# A nanobody interface with chorismate mutase

The target is a bacterial chorismate mutase: MPTTRAIRGATTVPHDDPHQIAVAVTELVEELTEANALAPHEIVSAIFTVTTDLTSAFPAVAARAAGWEQVPLLCTTEIPVPDGMPRCIRVLLHVERAWGDRRPVPAYLRGAGALRPDLALAPSRPRESPAPAVRRSRPAA

The starting nanobody, numbered sequentially rather than by an antibody scheme: QLQLVESGGGLVQAGGSMRLSCAASRNIINYIMGWHRQAPGKQRELVAKIYIDVTRLADSVKGRFTISRDNTKNTVYLQMNSLKVEDTAVYYCAAWRYWPGKSYWGQGTQVTVSS

A model of the two together, with the target as the first chain:
């Protein structure tokens, strides 16, 4: 029986630059796809947020270019609460499939690992083939 | 309004090479740029697309075609090598923008591959 579950992800960039944003989002989309064995048609929606210091590119464009052409995509800003993580890109996915015993696997890449320091410990997380391998972590949000 | 102008098409013998160019009327950094083709009697098909450094190619052209861009010239290129007769088509440059979710098309350039 298909059910819907949500998957979270986040990453950061060093600067408000379209190239850096595209690379970081592509990396995040590929990690979420691989870690969850996603087929794009299973993704009901993908909602990206950016912190207000990022204005140079829409994350959704990189996601579409990376194979999510048919995924409903929305980009919005993150609420600018003081002391928030700067230059941060987050994503919330809703995925409908036969989940069975499988659980969503979040991805917290680059500086976003600080959001889940309890997950930043091991590069031996379930990854098999060489993907762009930067240390990953799962922030507390 | 984004305008796209293709150039570089023409007649080439099988096994030969050709490079198509697509000049855009404004900065293309935030667009997915691509090449489609339509052979006589067939539906238009994606050949290649590029956004920043992310590229995708149709299976039928992998290893023979390369897509690239020059953001300083607002231009996208399709390098076509080892051309076959079945590559004969009108090639269209296309651009897609997330907001307001719109596609733009050039008028096309004819590529004819003779045996």
């Amino acid at each position: 029986m298909p059910t819907t579950r949500a998957i979270r992800g986040a990453t950061t960039v060093p600067h408000d630059d379209p190239h850096q944003i595209a690379v970081a989002v592509t990396e995040l989309v590929e990690e979420l796809t691989e870690a969850n064995a996603l087929a794009p048609h299973e993704i009901v929606s993908a909602i990206f947020t950016v912190t207000t210091d990022l204005t140079s590119a829409f994350p959704a464009v990189a996601a579409r270019a990376a194979g999510w052409e048919q995924v409903p995509l929305l980009c919005t800003t993150e609420i600018p609460v003081p002391d928030g993580m700067p230059r941060c890109i987050r994503v919330l996915l809703h995925v409908e499939r036969a989940w069975g015993d499988r659980r969503p696997v979040p991805a917290y890449l680059r500086g976003a690992g600080a959001l889940r320091p309890d997950l930043a410990l091991a590069p031996s997380r379930p990854r098999e083939s060489p993907a762009p391998a930067v240390r990953r972590s799962r922030p507390a949000a | 309004q984004l305008q796209l102008v293709e150039s570089g098409g023409g007649l080439v013998q099988a096994g030969g090479s050709m490079r198509l160019s697509c000049a855009a009327s404004r900065n293309i950094i935030n667009y997915i740029m691509g090449w489609h083709r339509q052979a006589p009697g067939k539906q238009r098909e994606l050949v290649a697309k590029i956004y920043i450094d992310v590229t995708r190619l149709a299976d039928s052209v992998k290893g023979r075609f390369t897509i690239s861009r020059d953001n300083t010239k607002n231009t996208v290129y399709l390098q076509m090598n080892s051309l076959k007769v079945e590559d004969t088509a009108v090639y269209y440059c296309a651009a897609w923008r997330y907001w307001p979710g719109k596609s733009y098309w050039g008028q096309g350039t004819q590529v004819t591959v003779s045996s």

Every structure and effect described here is computed, not measured.

## CDR2, CDR1 and the target's helices

The first mutant carries I52F, in CDR2, where the binder's Ile52 rests against target His19 and Ala22. Under I52F, predicted affinity moves upward. Phe52 keeps both contacts and reaches target Pro18, while binder Val54 gains target Ala65. The larger ring probably covers more of the helix surface. This mutant becomes the template, the design on which further mutations are made.

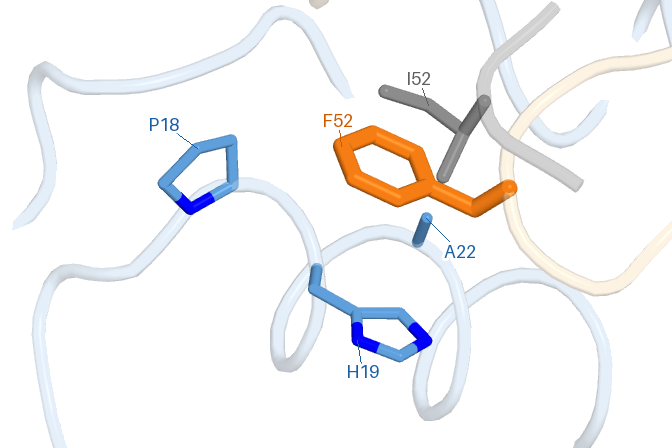
I52F beside target Pro18, His19 and Ala22, with the old side chain gray, the new one orange and target residues blue. The close-ups each come from a single predicted structure, whose polar contacts are dashed; the text goes by what most predictions agree on, which may be fewer bonds.

I32F and Y51F come together. Binder Ile32, in CDR1, touches target Val61, Arg64 and Ala65, and binder Tyr51 lies across target Ala22, Val61, Ala62 and Ala65. The pair seems to hurt predicted binding badly. No reliable bound arrangement emerges, so crowding at position 32 cannot be told apart from loss of the tyrosine hydroxyl.

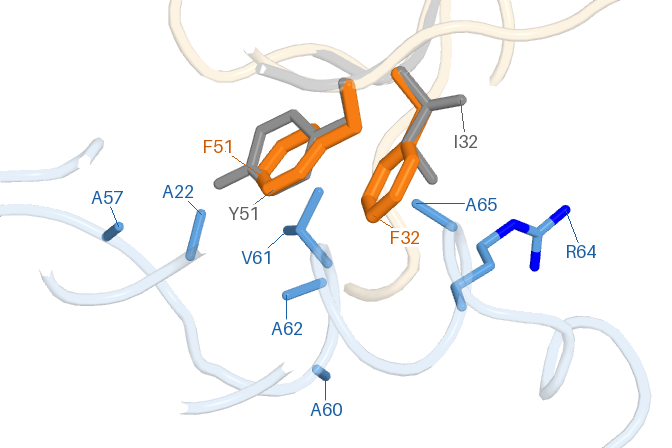
I32F and Y51F laid onto the template's pose, near target Ala22, Val61, Arg64 and Ala65.

F52W enlarges the ring facing target Pro18, His19 and Ala22, while S103N alters a CDR3 residue with no lasting target contact. This mutant is predicted to bind more strongly than the template, and replaces it. Trp52 keeps the same partners, Asn103 stays uninvolved, and binder Trp99 loses target Phe58. The broader indole is a plausible cause, although neither mutation is tested alone.

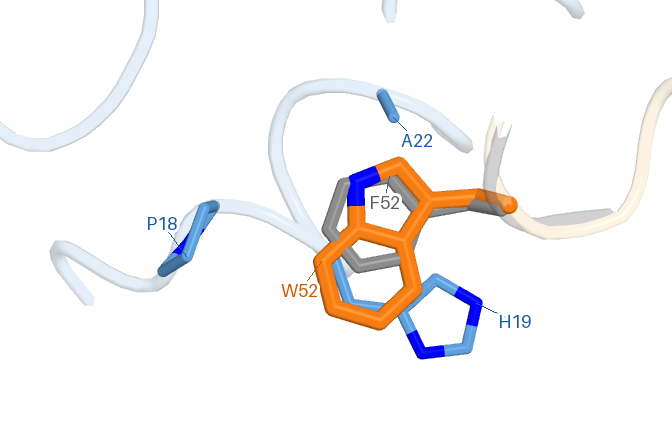
F52W beside target Pro18, His19 and Ala22.

I32M and Y51M put flexible chains in place of the two residues that share target Val61 and Ala65. The modelled affinity they confer trails far behind the template's. The complex cannot be placed with confidence, suggesting that hydrophobicity without the original shape is insufficient at one or both positions.

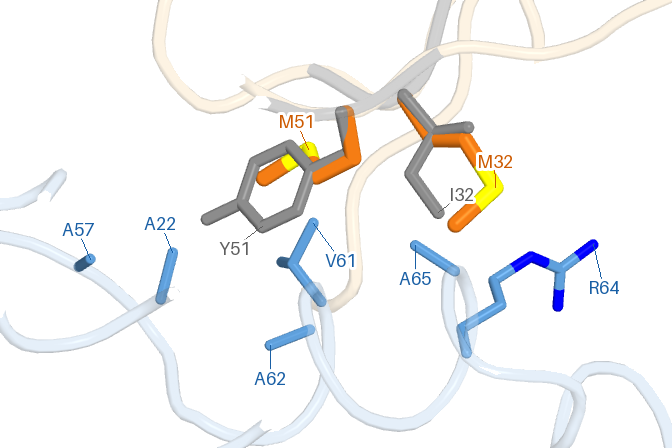
I32M and Y51M laid onto the template's pose, near target Val61, Ala62, Arg64 and Ala65.

Y51T changes only the tyrosine spanning target Ala22, Val61, Ala62 and Ala65. The mutation severely compromises predicted affinity and leaves the binding geometry uncertain. Threonine retains a hydroxyl but is probably too short to bridge these helical surfaces.

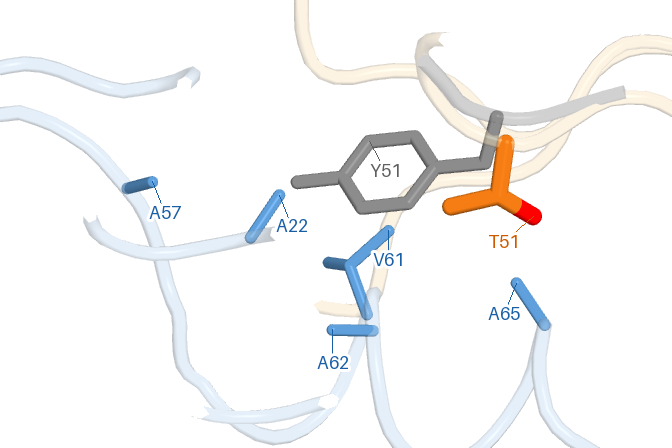
Y51T laid onto the template's pose, near target Ala22, Val61, Ala62 and Ala65.

## The aromatic residues around target Val61

W96Y and Y98F exchange rings in CDR3. Binder Trp96 touches target Val61 and Arg64, while binder Tyr98 lies against target Phe58, Ala60 and Cys75 and hydrogen-bonds to the Cys75 backbone. Against the template, predicted binding is roughly a tie, and the pair is not retained.

Tyr96 loses target Val61 but adds a hydrogen bond to Arg64. Phe98 gives up target Cys75, bond included, and picks up Val61 and Leu73. Binder Asp53 and Trp99 also gain packing against target His19 and Phe58, respectively. Gains and losses may cancel.

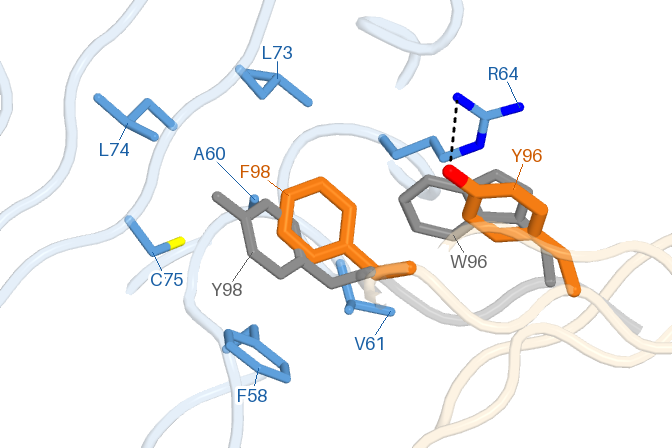
W96Y and Y98F among target Phe58, Val61, Arg64, Leu73 and Cys75.

Y51R replaces the ring lying over target Ala22, Val61, Ala62 and Ala65 with a long, charged chain. Under Y51R, computed affinity moves sharply downward, and no dependable pose remains. A charge probably suits this nonpolar patch poorly, and, like threonine, arginine lacks the aromatic ring that covers it.

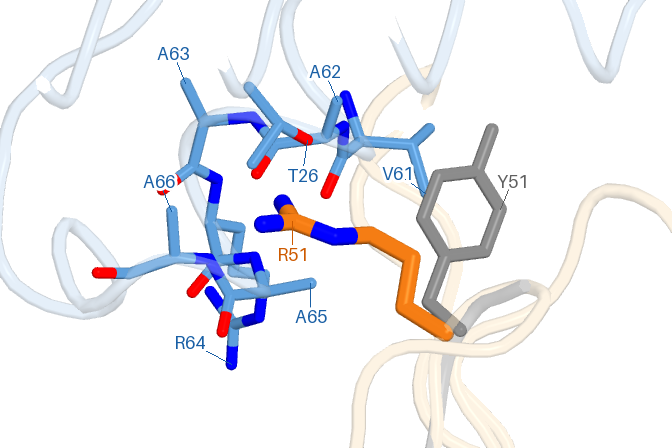
Y51R laid onto the template's pose, near target Thr26, Val61, Ala62 and Ala65.

W96D puts a small acid where the binder's indole meets target Val61 and Arg64. The change seems to hurt modelled binding. Asp96 only grazes the arginine and loses the valine, so any charge attraction apparently fails to repay the lost packing.

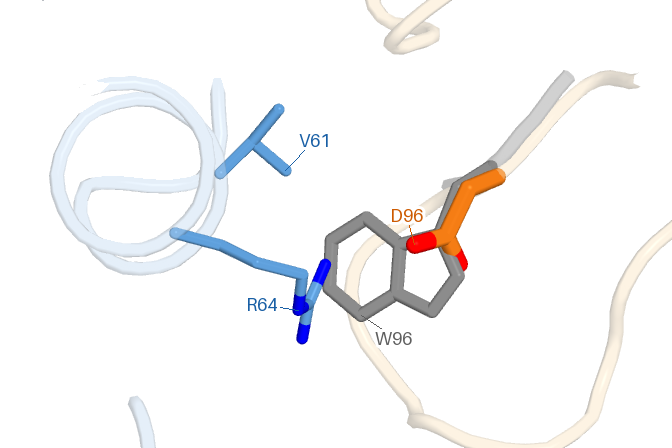
W96D beside target Val61 and Arg64.

## Contacts along the target's loops and helices

N30W and R56L alter binder Asn30, which hydrogen-bonds to the backbone of target Ser56, and binder Arg56, which here only brushes target Ala66 and Gly67. This mutant is expected to bind far less strongly than the template. Trp30 skims target Ser56 and Val61, and Leu56 skims target Ala65 and Gly67, although binder Lys49 gains contacts with target Arg64 and Ala65. The lost hydrogen bond may matter, but so may the lost charge.

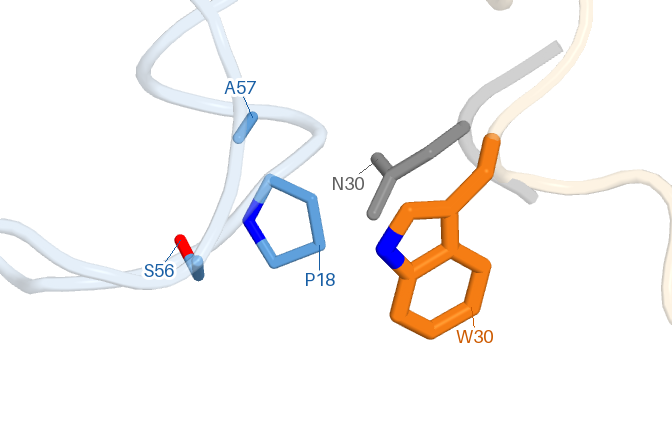
N30W beside target Pro18, Ser56 and Ala57.

W52T shrinks the residue covering target Pro18, His19 and Ala22. The predicted affinity it confers falls far short of the template's. Thr52 no longer reaches the proline. Binder Asn30 also loses its bond to target Ser56, and binder Val54 leaves target Thr26 and Ala65. A large ring here may therefore help seat the neighboring contacts.

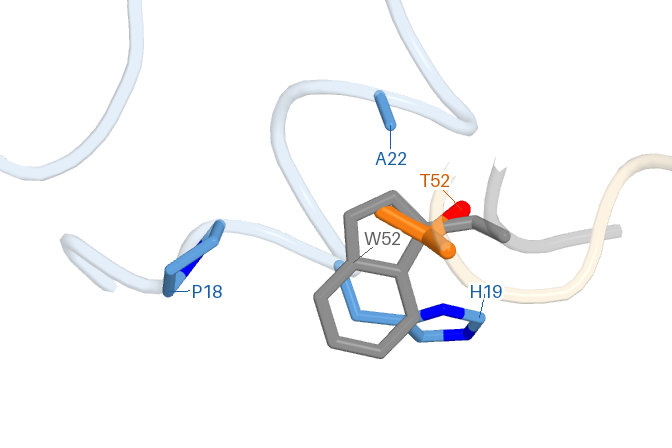
W52T beside target Pro18, His19 and Ala22.

I32L reshapes the side chain touching target Val61, Arg64 and Ala65, and W99R replaces a CDR3 tryptophan that now lacks a steady partner. The mutations boost predicted affinity, and both enter the template. Leu32 keeps target Arg64 and Ala65 but releases Val61, while Arg99 lies against target Phe58. Binder Lys49 gains a hydrogen bond to the target's Arg64 backbone and packing against Ala65, and binder Asp53 settles against target His19. Arginine often pairs well with aromatic rings, and leucine may let its neighbors fit more closely, but their contributions cannot be separated.

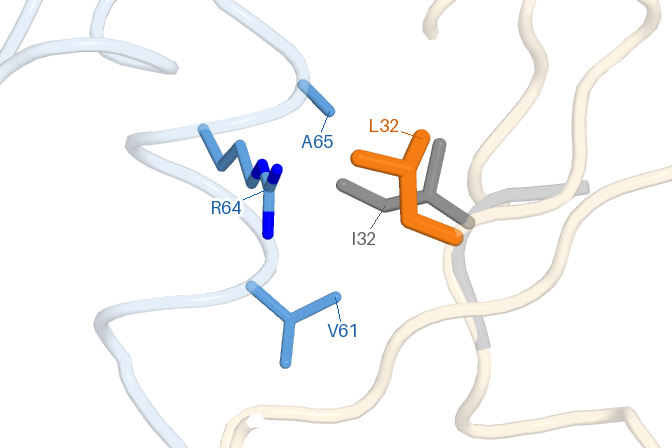
I32L beside target Val61, Arg64 and Ala65.

## From the target's strand to its helical face

Y98L removes the binder ring that contacts target Phe58, Ala60, Leu74 and Cys75 and bonds to the Cys75 backbone. In predicted binding, the advantage goes heavily to the template, and the mutant finds no convincing pose. Since phenylalanine is tolerated here alongside W96Y, the ring probably matters more than the hydroxyl.

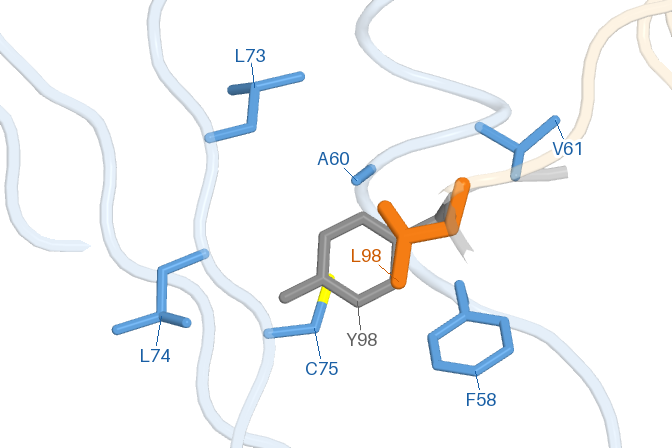
Y98L among target Phe58, Ala60, Leu74 and Cys75.

L32F enlarges the residue against target Arg64 and Ala65, while W52R replaces the indole over target Pro18, His19 and Ala22. Under this pair, modelled affinity drops steeply. Without a trustworthy complex, contacts cannot explain the result, though excess bulk at 32 and loss of the ring at 52 both fit earlier mutants.

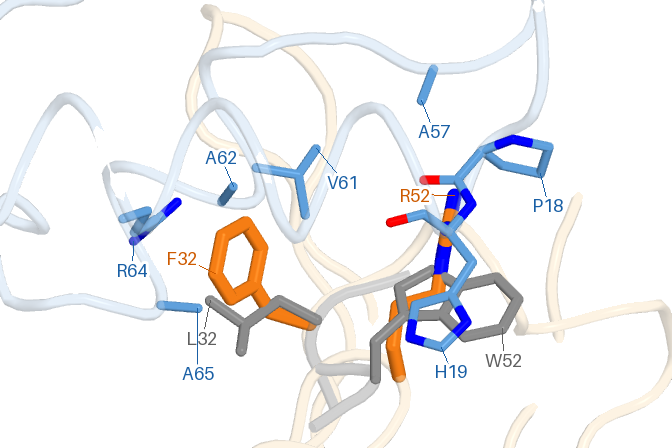
L32F and W52R laid onto the template's pose, near target Pro18, His19, Arg64 and Ala65.

W96T and R99I change binder Trp96, now touching target Ala60, Val61 and Arg64, and binder Arg99, which meets target Phe58. Together they seem to hurt predicted binding greatly. Thr96 holds no consistent contact, and Ile99 leaves the phenylalanine and merely brushes target Arg64. Lost CDR3 packing is the likely cause, with each mutation's share unknown.

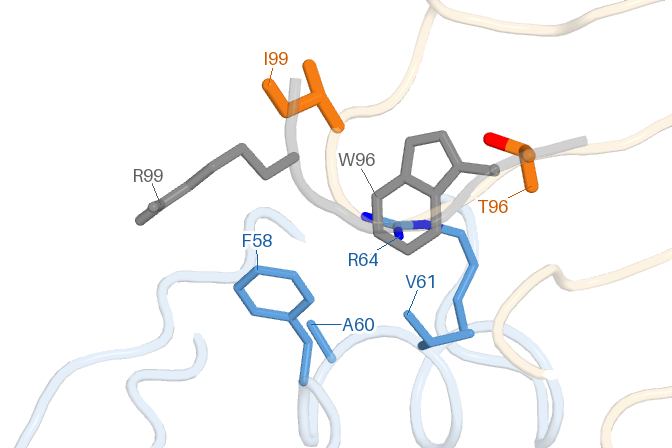
W96T and R99I near target Phe58, Ala60, Val61 and Arg64.

W52T recurs on the template containing Leu32 and Arg99, where binder Trp52 still covers target Pro18, His19 and Ala22. The mutant is predicted to bind far less strongly than this template. This time its placement is unresolved, suggesting that the newer contacts cannot substitute for the large ring.

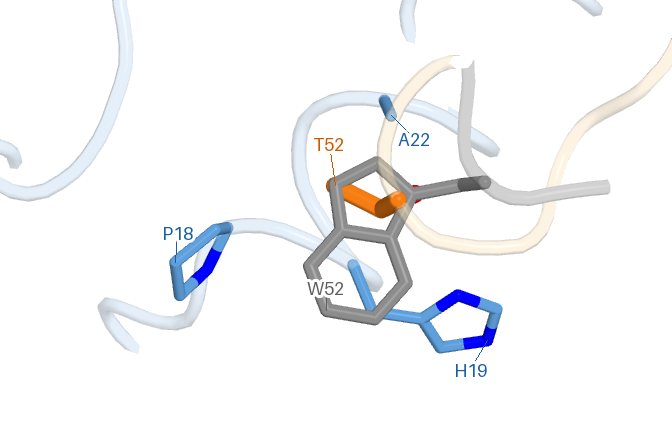
W52T with target Pro18, His19 and Ala22.

## The interface as a whole

The best design of the series carries I32L, I52W, W99R and S103N. Its interface is confidently modelled, and its predicted binding is far better than that of the start.

Its sequence is: QLQLVESGGGLVQAGGSMRLSCAASRNIINYLMGWHRQAPGKQRELVAKIYWDVTRLADSVKGRFTISRDNTKNTVYLQMNSLKVEDTAVYYCAAWRYRPGKNYWGQGTQVTVSS

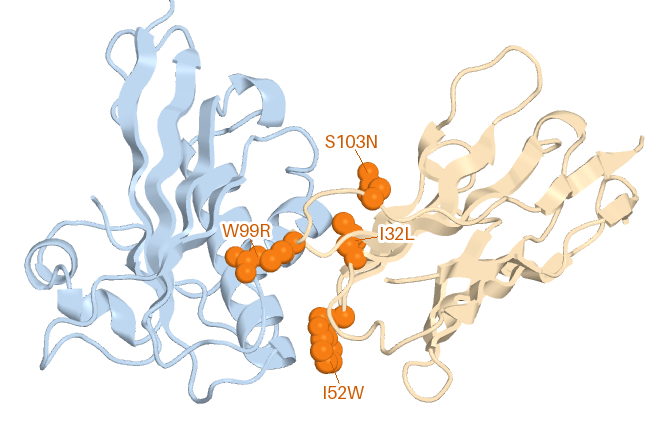
The final complex, with the target pale blue, the binder pale orange and side chains that differ from the start as orange spheres.

The predictions favor a binder that lays aromatic rings across this target's alanine-rich helices and the adjoining strand. Binder position 52 needs a large ring over target Pro18, His19 and Ala22, and position 51 does best with tyrosine between target Ala22 and Ala65. In CDR3, they favor aromatics at 96, against target Arg64, and at 98, between target Phe58 and the strand.

Around this core, the favored design has a branched aliphatic residue at 32 and arginine at 99. It also keeps polar links from binder Asn30, Asp53 and Arg56 to target Ser56, His19 and Ala66, respectively, and a salt bridge from binder Lys49 to target Glu69, although none is tested alone. The predictions argue against small or nonaromatic replacements at binder positions 51, 52, 96 and 98. Phenylalanine or methionine at 32 also warrants caution, though that evidence comes only from paired mutations.